# Editing a minibinder against the ribonuclease E inhibitor RraB

The target is the ribonuclease E inhibitor RraB from Paenibacillus.

Target sequence: MEHGYETEVLHLEEENPWDFYFEYLYPNKYQIQHMGNRRVVEQLRESGDTFEDVRKVDHWVYFQSIEDKENFDAKVKLLGFEIELDAPNDDKIYSHIYRSDYVDFHLINEVTDILVDIAGECNDEYDGWGTTVVK

Starting binder: SMYEEFLERLREMVYGIVAEYNLDLGDILQLGGAIYGNAEEYLRSQGASEEVVRERLEMVIRAHAEIYRELKREMEQ

A model of the two together, with the target as the first chain:
């Protein structure tokens, strides 16, 4: 009938060698975001940013419904983010949020991990972030 | 062979990610690091022996290096 937990004790040597690998090897949503973060951080560095100071960092997230947006906004407000009241004329449901943060690669990755996680909980798409150069 | 099957599947995955996110060569190197870390994490979570972990991670490094060189040639032409 059911064969229980034996597969949990088995080592990888006898399994299909690659199907489980590629499901796990594929970069997760956080790793994908980190690649985009690298590009922005490198652009800031090339422009003379020293990453020594906080600055206003803007983020954009897109939603399927107003309810999802309201849930997301409530969560990020608890983390100290503020909501910008922009209303672009493309009929998309989104939030433009901001907070003062450092944007060196390590710290901005931690921030986007949190936002990607919260967006995922609300079936939302974290779009990205931007800021100004601080010399 | 097992390596050739792995290489072909990894190539398909990497090329797909490159196209979807418009990755440059630096991104592809970072992607290689992520793939390596994910492979190691998975293998260790499954209780793989150190010999198996080393062998499988060597395959990842080798395959990614071949793919990187291929992409570099294409992007620099």
């Amino acid at each position: 009938m059911e064969h229980g937990y034996e597969t949990e004790v088995l080592h990888l040597e006898e399994e299909n060698p690659w199907d489980f690998y590629f499901e796990y090897l594929y970069p997760n949503k956080y790793q994908i975001q980190h690649m985009g973060n690298r590009r922005v951080v490198e652009q800031l560095r090339e422009s003379g940013d020293t990453f020594e100071d906080v600055r206003k960092v803007d983020h954009w997230v897109y939603f399927q419904s107003i309810e999802d947006k309201e849930n997301f906004d409530a969560k990020v407000k608890l983390l100290g983010f503020e909501i910008e009241l922009d209303a672009p004329n493309d009929d998309k449901i989104y939030s433009h949020i901001y907070r003062s943060d450092y944007v060196d690669f390590h710290l901005i990755n931690e921030v986007t991990d949190i936002l990607v996680d919260i967006a995922g909980e609300c079936n939302d798409e974290y779009d990205g972030w931007g800021t100004t150069v601080v010399k | 062979s097992m390596y050739e099957e792995f290489l072909e599947r990894l190539r398909e995955m990497v090329y797909g990610i490159v196209a979807e996110y418009n990755l440059d060569l630096g991104d592809i190197l970072q992607l290689g690091g992520a793939i390596y870390g994910n492979a190691e994490e998975y293998l260790r979570s499954q209780g793989a022996s150190e010999e198996v972990v080393r062998e499988r991670l060597e395959m990842v490094i080798r395959a990614h290096a071949e793919i990187y060189r291929e992409l570099k040639r294409e992007m620099e032409q």

All structures and binding effects described here are computed predictions, not measurements.

## Trial 1: I17V + A34S

I17V + A34S is predicted to leave binding about the same. Binder V17 rests against target Y26 and P27 as the isoleucine does, and binder S34 keeps the alanine's contact with target Q31. These modest changes preserve the same partners, and the starting design remains the baseline.

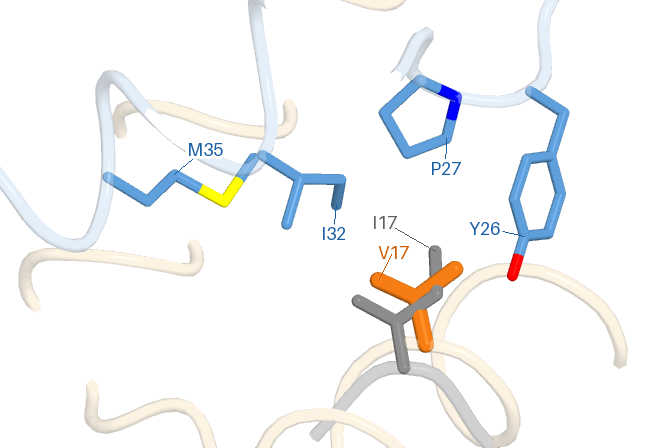
I17V beside target Y26, P27, I32 and M35, with the old side chain gray, the new one orange and target residues blue. Each close-up shows one of several predicted models, with close polar atoms joined by dashes; a bond that most other predictions lack is treated as absent in the text.

## Trial 2: N38S + L43F

With N38S + L43F, the binder is predicted to bind far more weakly, and the pair is dropped. In the baseline, N38 on helix 2 hydrogen-bonds to target Q31 and the backbone of target L25, while binder L43 touches target Y21. The variant has no reliable modelled placement. Serine may be too short for those bonds, or phenylalanine too bulky for its site.

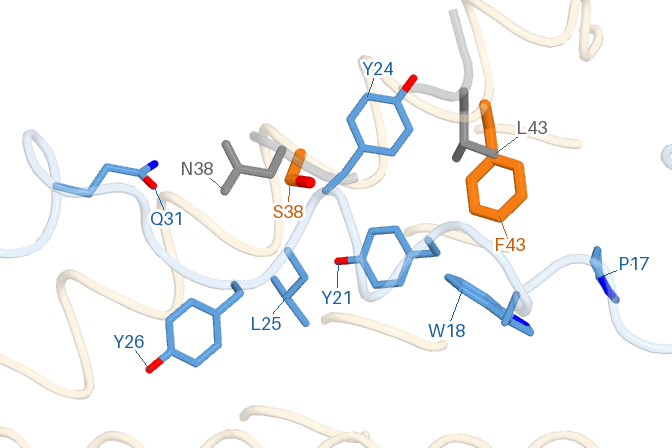
N38S and L43F with target W18, Y21, Y24, L25 and Q31.

## Trial 3: E41K + Y42K

Predicted binding holds steady under E41K + Y42K, and the baseline stands. Binder position 41 loses its contact with target Y24, but K42 still lies against target F20, Y21 and Y24. The long hydrocarbon stem of lysine probably substitutes for the tyrosine ring along this aromatic surface.

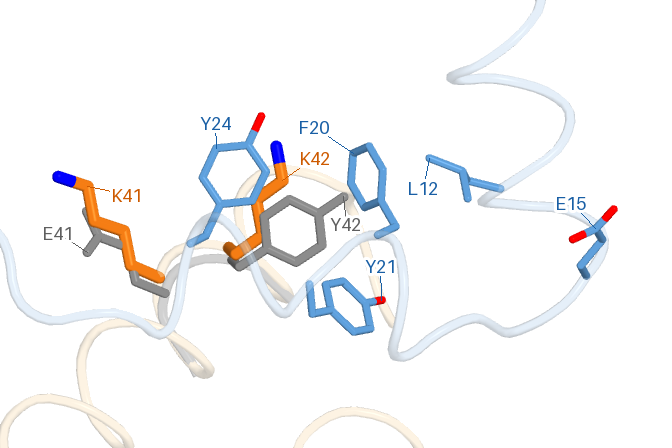
E41K and Y42K with target F20, Y21 and Y24.

## Trial 4: E20T + Y21R

E20T + Y21R makes no appreciable difference to predicted binding and is not kept. Binder E20 only grazes target Y26, so threonine has little to lose. Binder R21 takes over the tyrosine's contact with target I32, suggesting that a ring is optional here. Binder E41 again loses touch with target Y24.

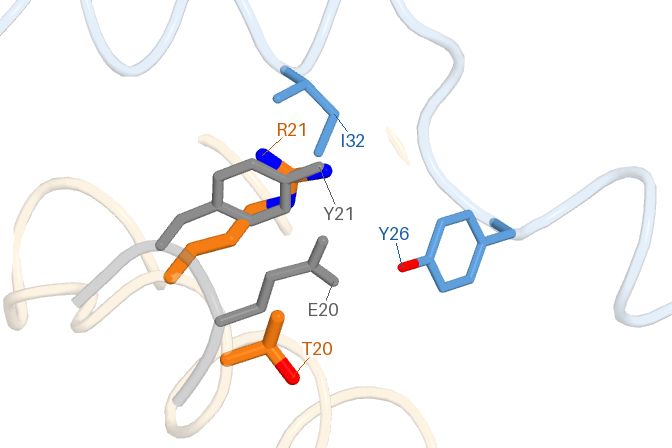
E20T and Y21R with target Y26 and I32.

## Trial 5: M2Q + I35T

The M2Q + I35T variant is predicted to bind about as tightly as the baseline, which stays in place. Binder Q2 still meets target W18, and binder T35 still meets target L25. Threonine retains isoleucine's branching and a methyl group, which may be enough to cover the leucine.

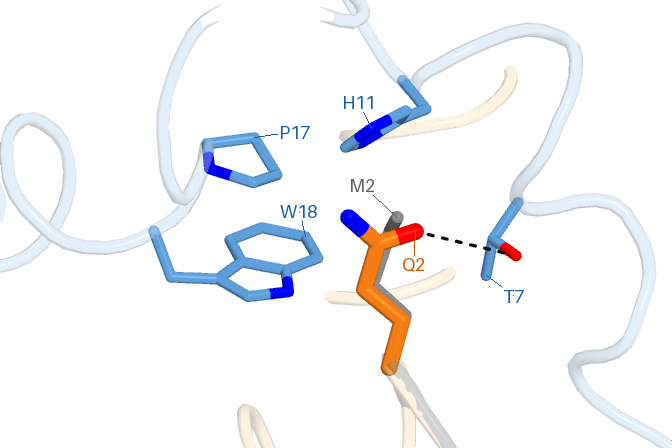
M2Q with target P17 and W18, the old binder laid onto the new pose.

## Trial 6: M2E + M59I

M2E + M59I leaves predicted binding unchanged and is set aside. Binder E2 stays against target W18 and adds a hydrogen bond to it, while position 59 on helix 3 only brushes that tryptophan before and after. The new bond brings no evident gain, perhaps because it competes with water.

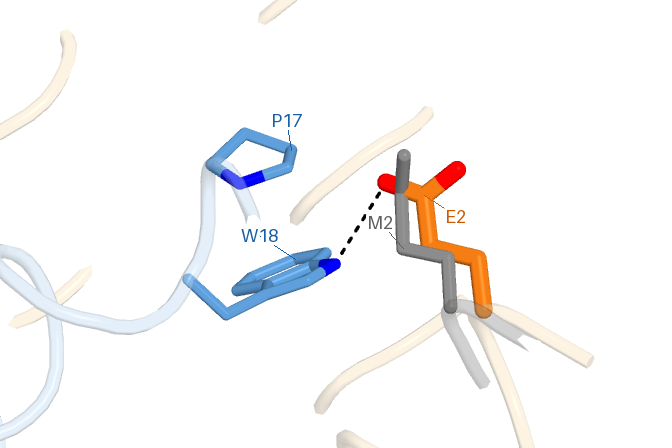
M2E with target P17 and W18.

## Trial 7: R9K + S49E

For R9K + S49E, predicted binding is level with the baseline, and neither edit is retained. Binder K9 reproduces the arginine's salt bridge to target D19 and its contact with target F22, as suits another long, positive side chain. Binder loop position 49 has no lasting target contact in either form.

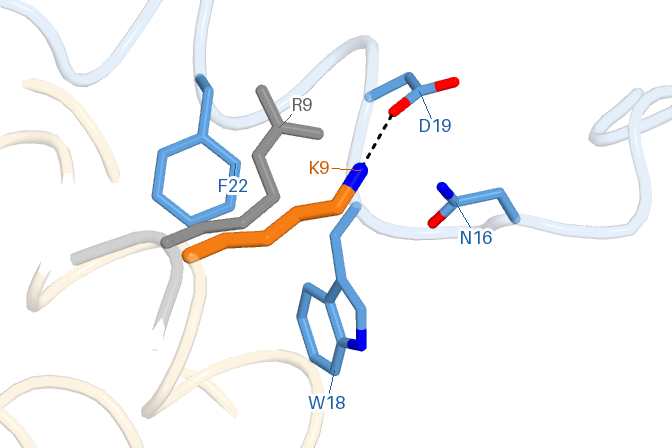
R9K with target W18, D19 and F22.

## Trial 8: A48Y + V52E

With A48Y + V52E, the binder is predicted to bind more tightly, and this design becomes the baseline. Neither binder position, 48 in a loop or 52 on helix 3, makes steady contact with the target before or after. Elsewhere, binder E5 comes against target W18. An indirect effect on the binder's shape is possible, but the contacts do not explain the gain.

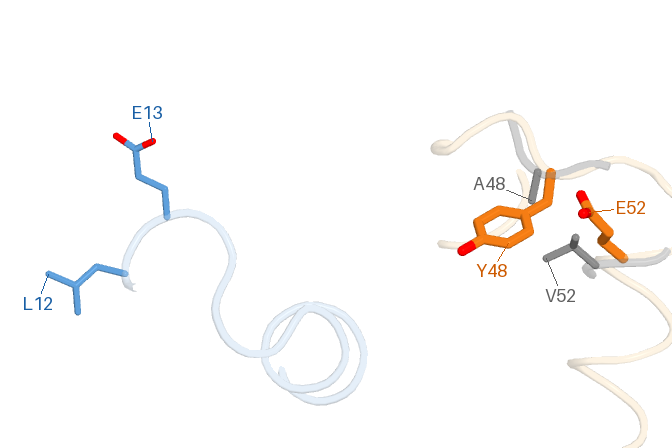
A48Y and V52E with target L12 and E13.

## Trial 9: Q30M + A34I

Q30M + A34I is predicted to bind more tightly than the baseline, and both edits are carried forward. Binder Q30 touches target M35 and hydrogen-bonds to the backbone of target H34. Methionine gives up that bond but nestles among target H34, M35, R38 and F105. A helical turn away, binder I34 extends the alanine's contact with target Q31 to P27 and M35.

The larger nonpolar side chains probably bury more of the surface around target M35, although their separate contributions are unknown.

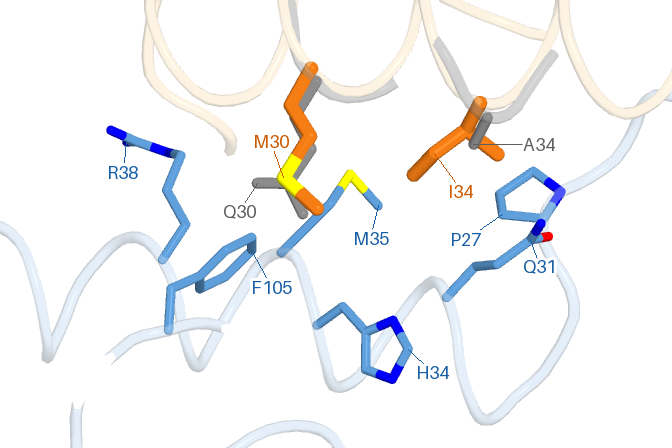
Q30M and A34I with target P27, Q31, H34, M35, R38 and F105.

## Trial 10: L10R + A39M

The L10R + A39M variant is predicted to bind more weakly and is discarded. Binder L10 sits against target F22, which arginine scarcely reaches. Binder M39 adds target L25 to the alanine's contact with target Y21, while binder F6 loses L25. Poorer nonpolar cover of F22 or crowding near L25 could account for the decline.

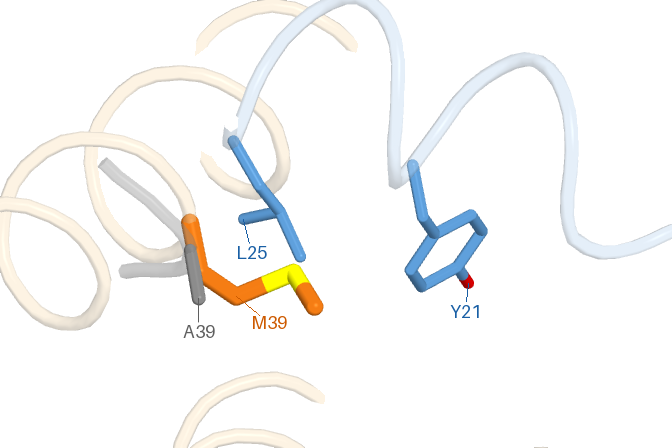
A39M with target Y21 and L25.

## Trial 11: L23I + Y42N

L23I + Y42N is also predicted to bind more weakly, so the baseline holds. Binder N42 keeps target Y24 but loses target Y21. Since lysine is tolerated here, asparagine may simply lack reach. In the binder's loop, I23 loses the leucine's faint contact with target M35, and neighboring N22 loses its backbone hydrogen bond to target R39. Either site could be responsible.

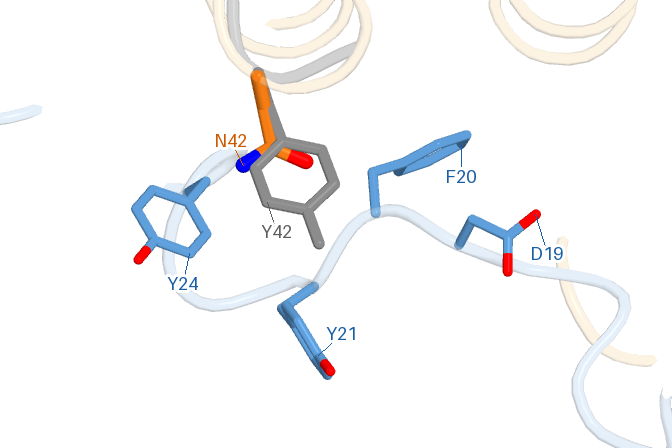
Y42N with target F20, Y21 and Y24, the old binder laid onto the new pose.

## Trial 12: R9I + D27F

Carrying R9I + D27F, the binder is predicted to bind more weakly, and the edits are dropped. Binder F27 lies against target R38 and R39 but cannot form the aspartate's salt bridges. Binder I9 trades target D19 and F22 for contact with target Y21, and binder F6 and L10 also lose F22. Both the lost charge pairing and the disturbed helix 1 contacts are plausible causes.

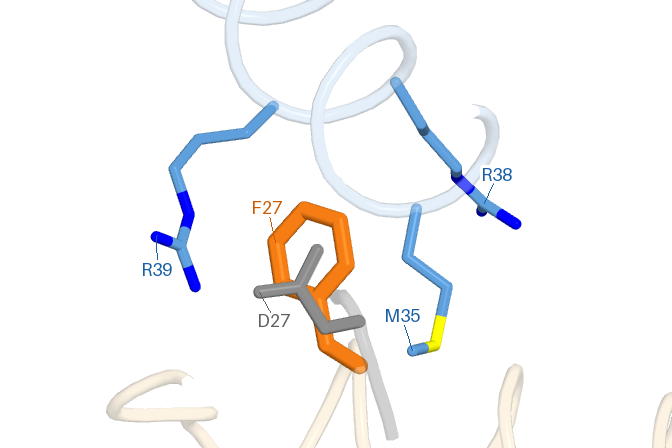
D27F with target M35, R38 and R39.

## Trial 13: R9L + M13Y

R9L + M13Y is predicted to bind more weakly than the baseline and is not adopted. Binder L9 touches target W18 and F22 but has no charge for target D19. Binder Y13 keeps target F22 and Y26 yet loses the methionine's contact with target L25, as does binder F6. A rigid ring may follow this surface less well than methionine, though its effect is not isolated.

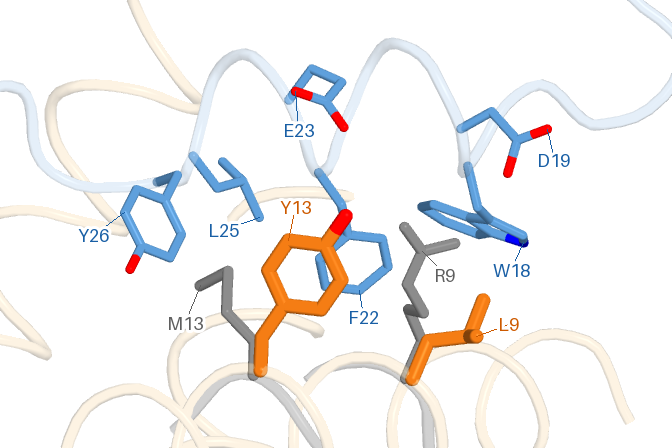
R9L and M13Y with target W18, D19, F22, L25 and Y26.

## Trial 14: L31K + L43M

L31K + L43M is predicted to bind far more weakly, leaving the baseline in place. Binder L31 normally sits against target P27 and M35, and binder L43 against target Y21. The variant yields no dependable pose, so its contacts are unknown. Placing a charge on the nonpolar P27 and M35 surface is a likely cost, but L43M may contribute.

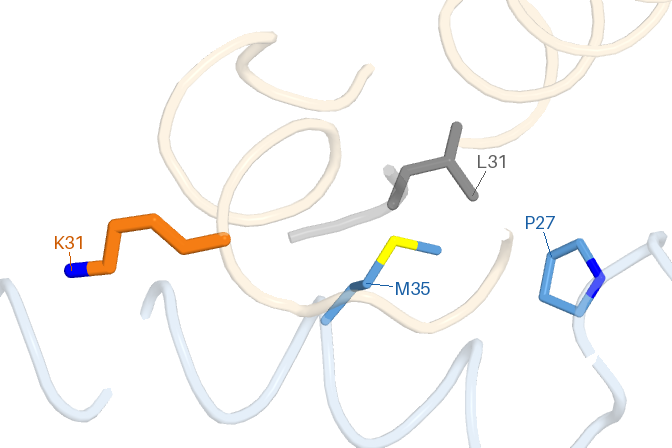
L31K with target P27 and M35, the variant laid onto the earlier design's pose.

## Trial 15: R9K + G26A

Predicted binding is essentially unchanged by R9K + G26A, which is not kept. Here binder K9 lies against target W18 and F22 without a salt bridge to D19, suggesting that this bridge is dispensable. Binder position 26 only skims target R38 as either glycine or alanine.

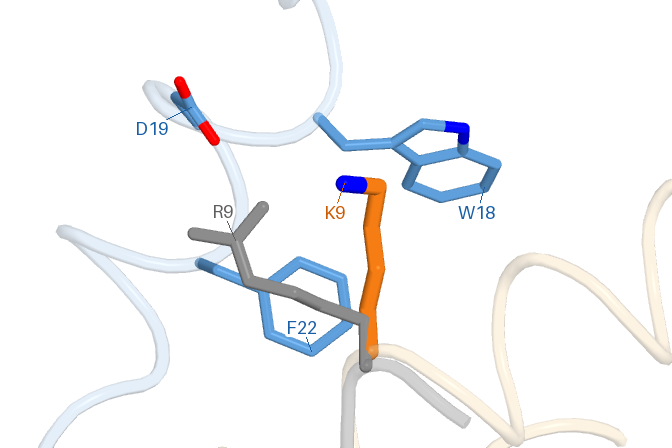
R9K with target W18, D19 and F22.

## Trial 16: L23M + L31Y

With L23M + L31Y, the binder is predicted to bind far more weakly, and the baseline stands. Binder M23 makes firmer contact with target M35, and binder Y31 still meets target P27 and M35. However, binder I34 loses P27, and binder N38 shifts its hydrogen bond from the backbone of target L25 to that of Y24. The added bulk may push helix 2 out of its preferred seat.

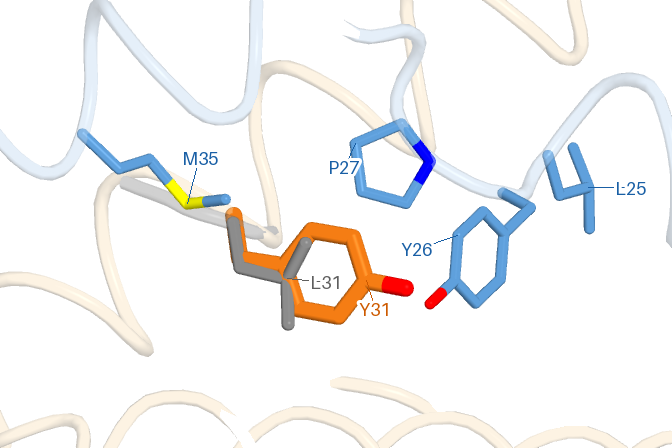
L31Y with target L25, Y26, P27 and M35.

## Trial 17: L31V + A39I

L31V + A39I is predicted to bind far more weakly as well and is discarded. The shorter binder V31 keeps target M35 but misses P27. Binder I39 reaches target L25 as well as Y21, while binder N38 loses its close fit against L25 and binder F6 loses target Y21. Position 31 may be underfilled and position 39 overfilled.

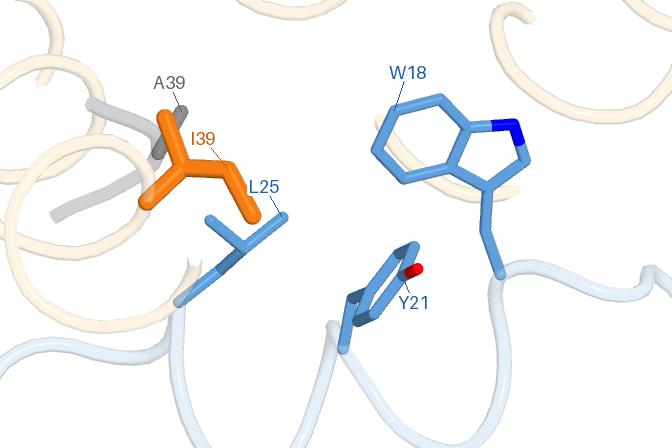
A39I with target W18, Y21 and L25.

## Trial 18: F6E + D27E

F6E + D27E has little net effect on predicted binding and is not carried forward. Binder E6 loses the phenylalanine's contacts with target W18 and L25, keeps F22 and hydrogen-bonds to target Y21. Binder E27 retains a salt bridge to target R39 and touches M35, but neither it nor binder D24 now pairs with target R38. New contacts, from binder L43 and R56 to target W18 and from R56 to target Y21, may offset these losses.

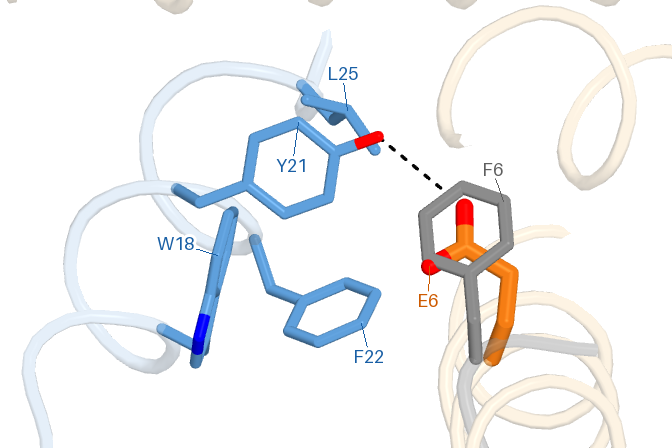
F6E with target W18, Y21, F22 and L25.

## Trial 19: E20W + N38F

The E20W + N38F variant is predicted to bind far more weakly and is dropped. Binder W20, like the glutamate, only grazes target Y26. Binder F38 lies against target Y21, L25 and Y26 but cannot make the asparagine's hydrogen bonds. The interface rearranges, with binder F6 losing target L25, R9 losing target D19 and Y42 losing target Y24. Together with trial 2, this suggests that N38 helps position helix 2.

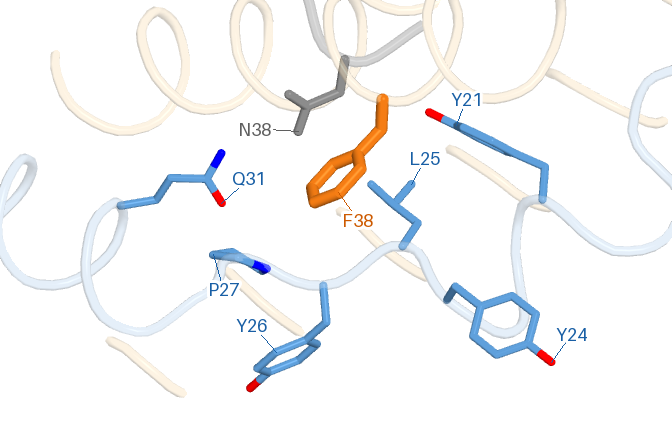
N38F with target Y21, Y24, L25, Y26, P27 and Q31.

## Final design and what the target favors

The best design is the baseline from trial 9, carrying Q30M + A34I + A48Y + V52E. It is predicted to bind more tightly than the start, with a confidently modelled interface.

Final binder: SMYEEFLERLREMVYGIVAEYNLDLGDILMLGGIIYGNAEEYLRSQGYSEEEVRERLEMVIRAHAEIYRELKREMEQ

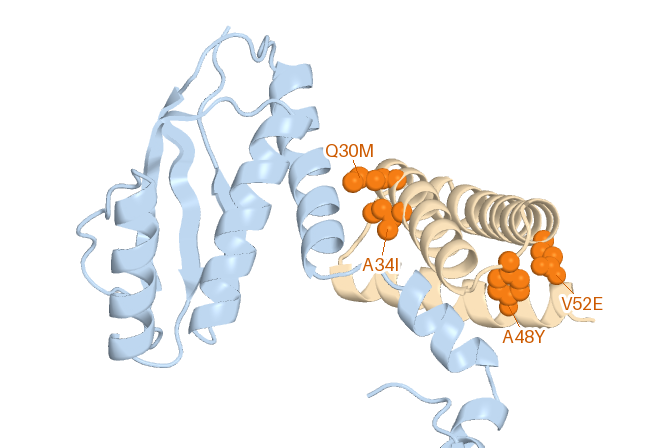
The final complex, with the target pale blue, the binder pale orange and side chains that differ from the start as orange spheres.

Because every trial pairs edits, preferences at single positions are inferences. The predictions favor nonpolar cover around target P27 and M35, supplied by binder M30, L31 and I34, and an asparagine at binder 38 bonded to target Q31 and the L25 backbone. Every variant replacing L31 or N38 fares far worse. They also favor keeping Y48 and E52, for reasons the contacts leave unclear.

Along the target's aromatic stretch from W18 to Y26, the predictions favor binder L10 and M13, a small residue at 39, leucine at 43, tyrosine or lysine at 42, and arginine or lysine at 9. An acidic residue at binder 27 suits target R38 and R39, while binder positions 2, 6, 21, 35 and 41 accept the polar or charged replacements tried. The changes to avoid appear to be a charge or a different size at 31, lost hydrogen bonding at 38, bulk at 39, and nonpolar replacements at 9 or 27.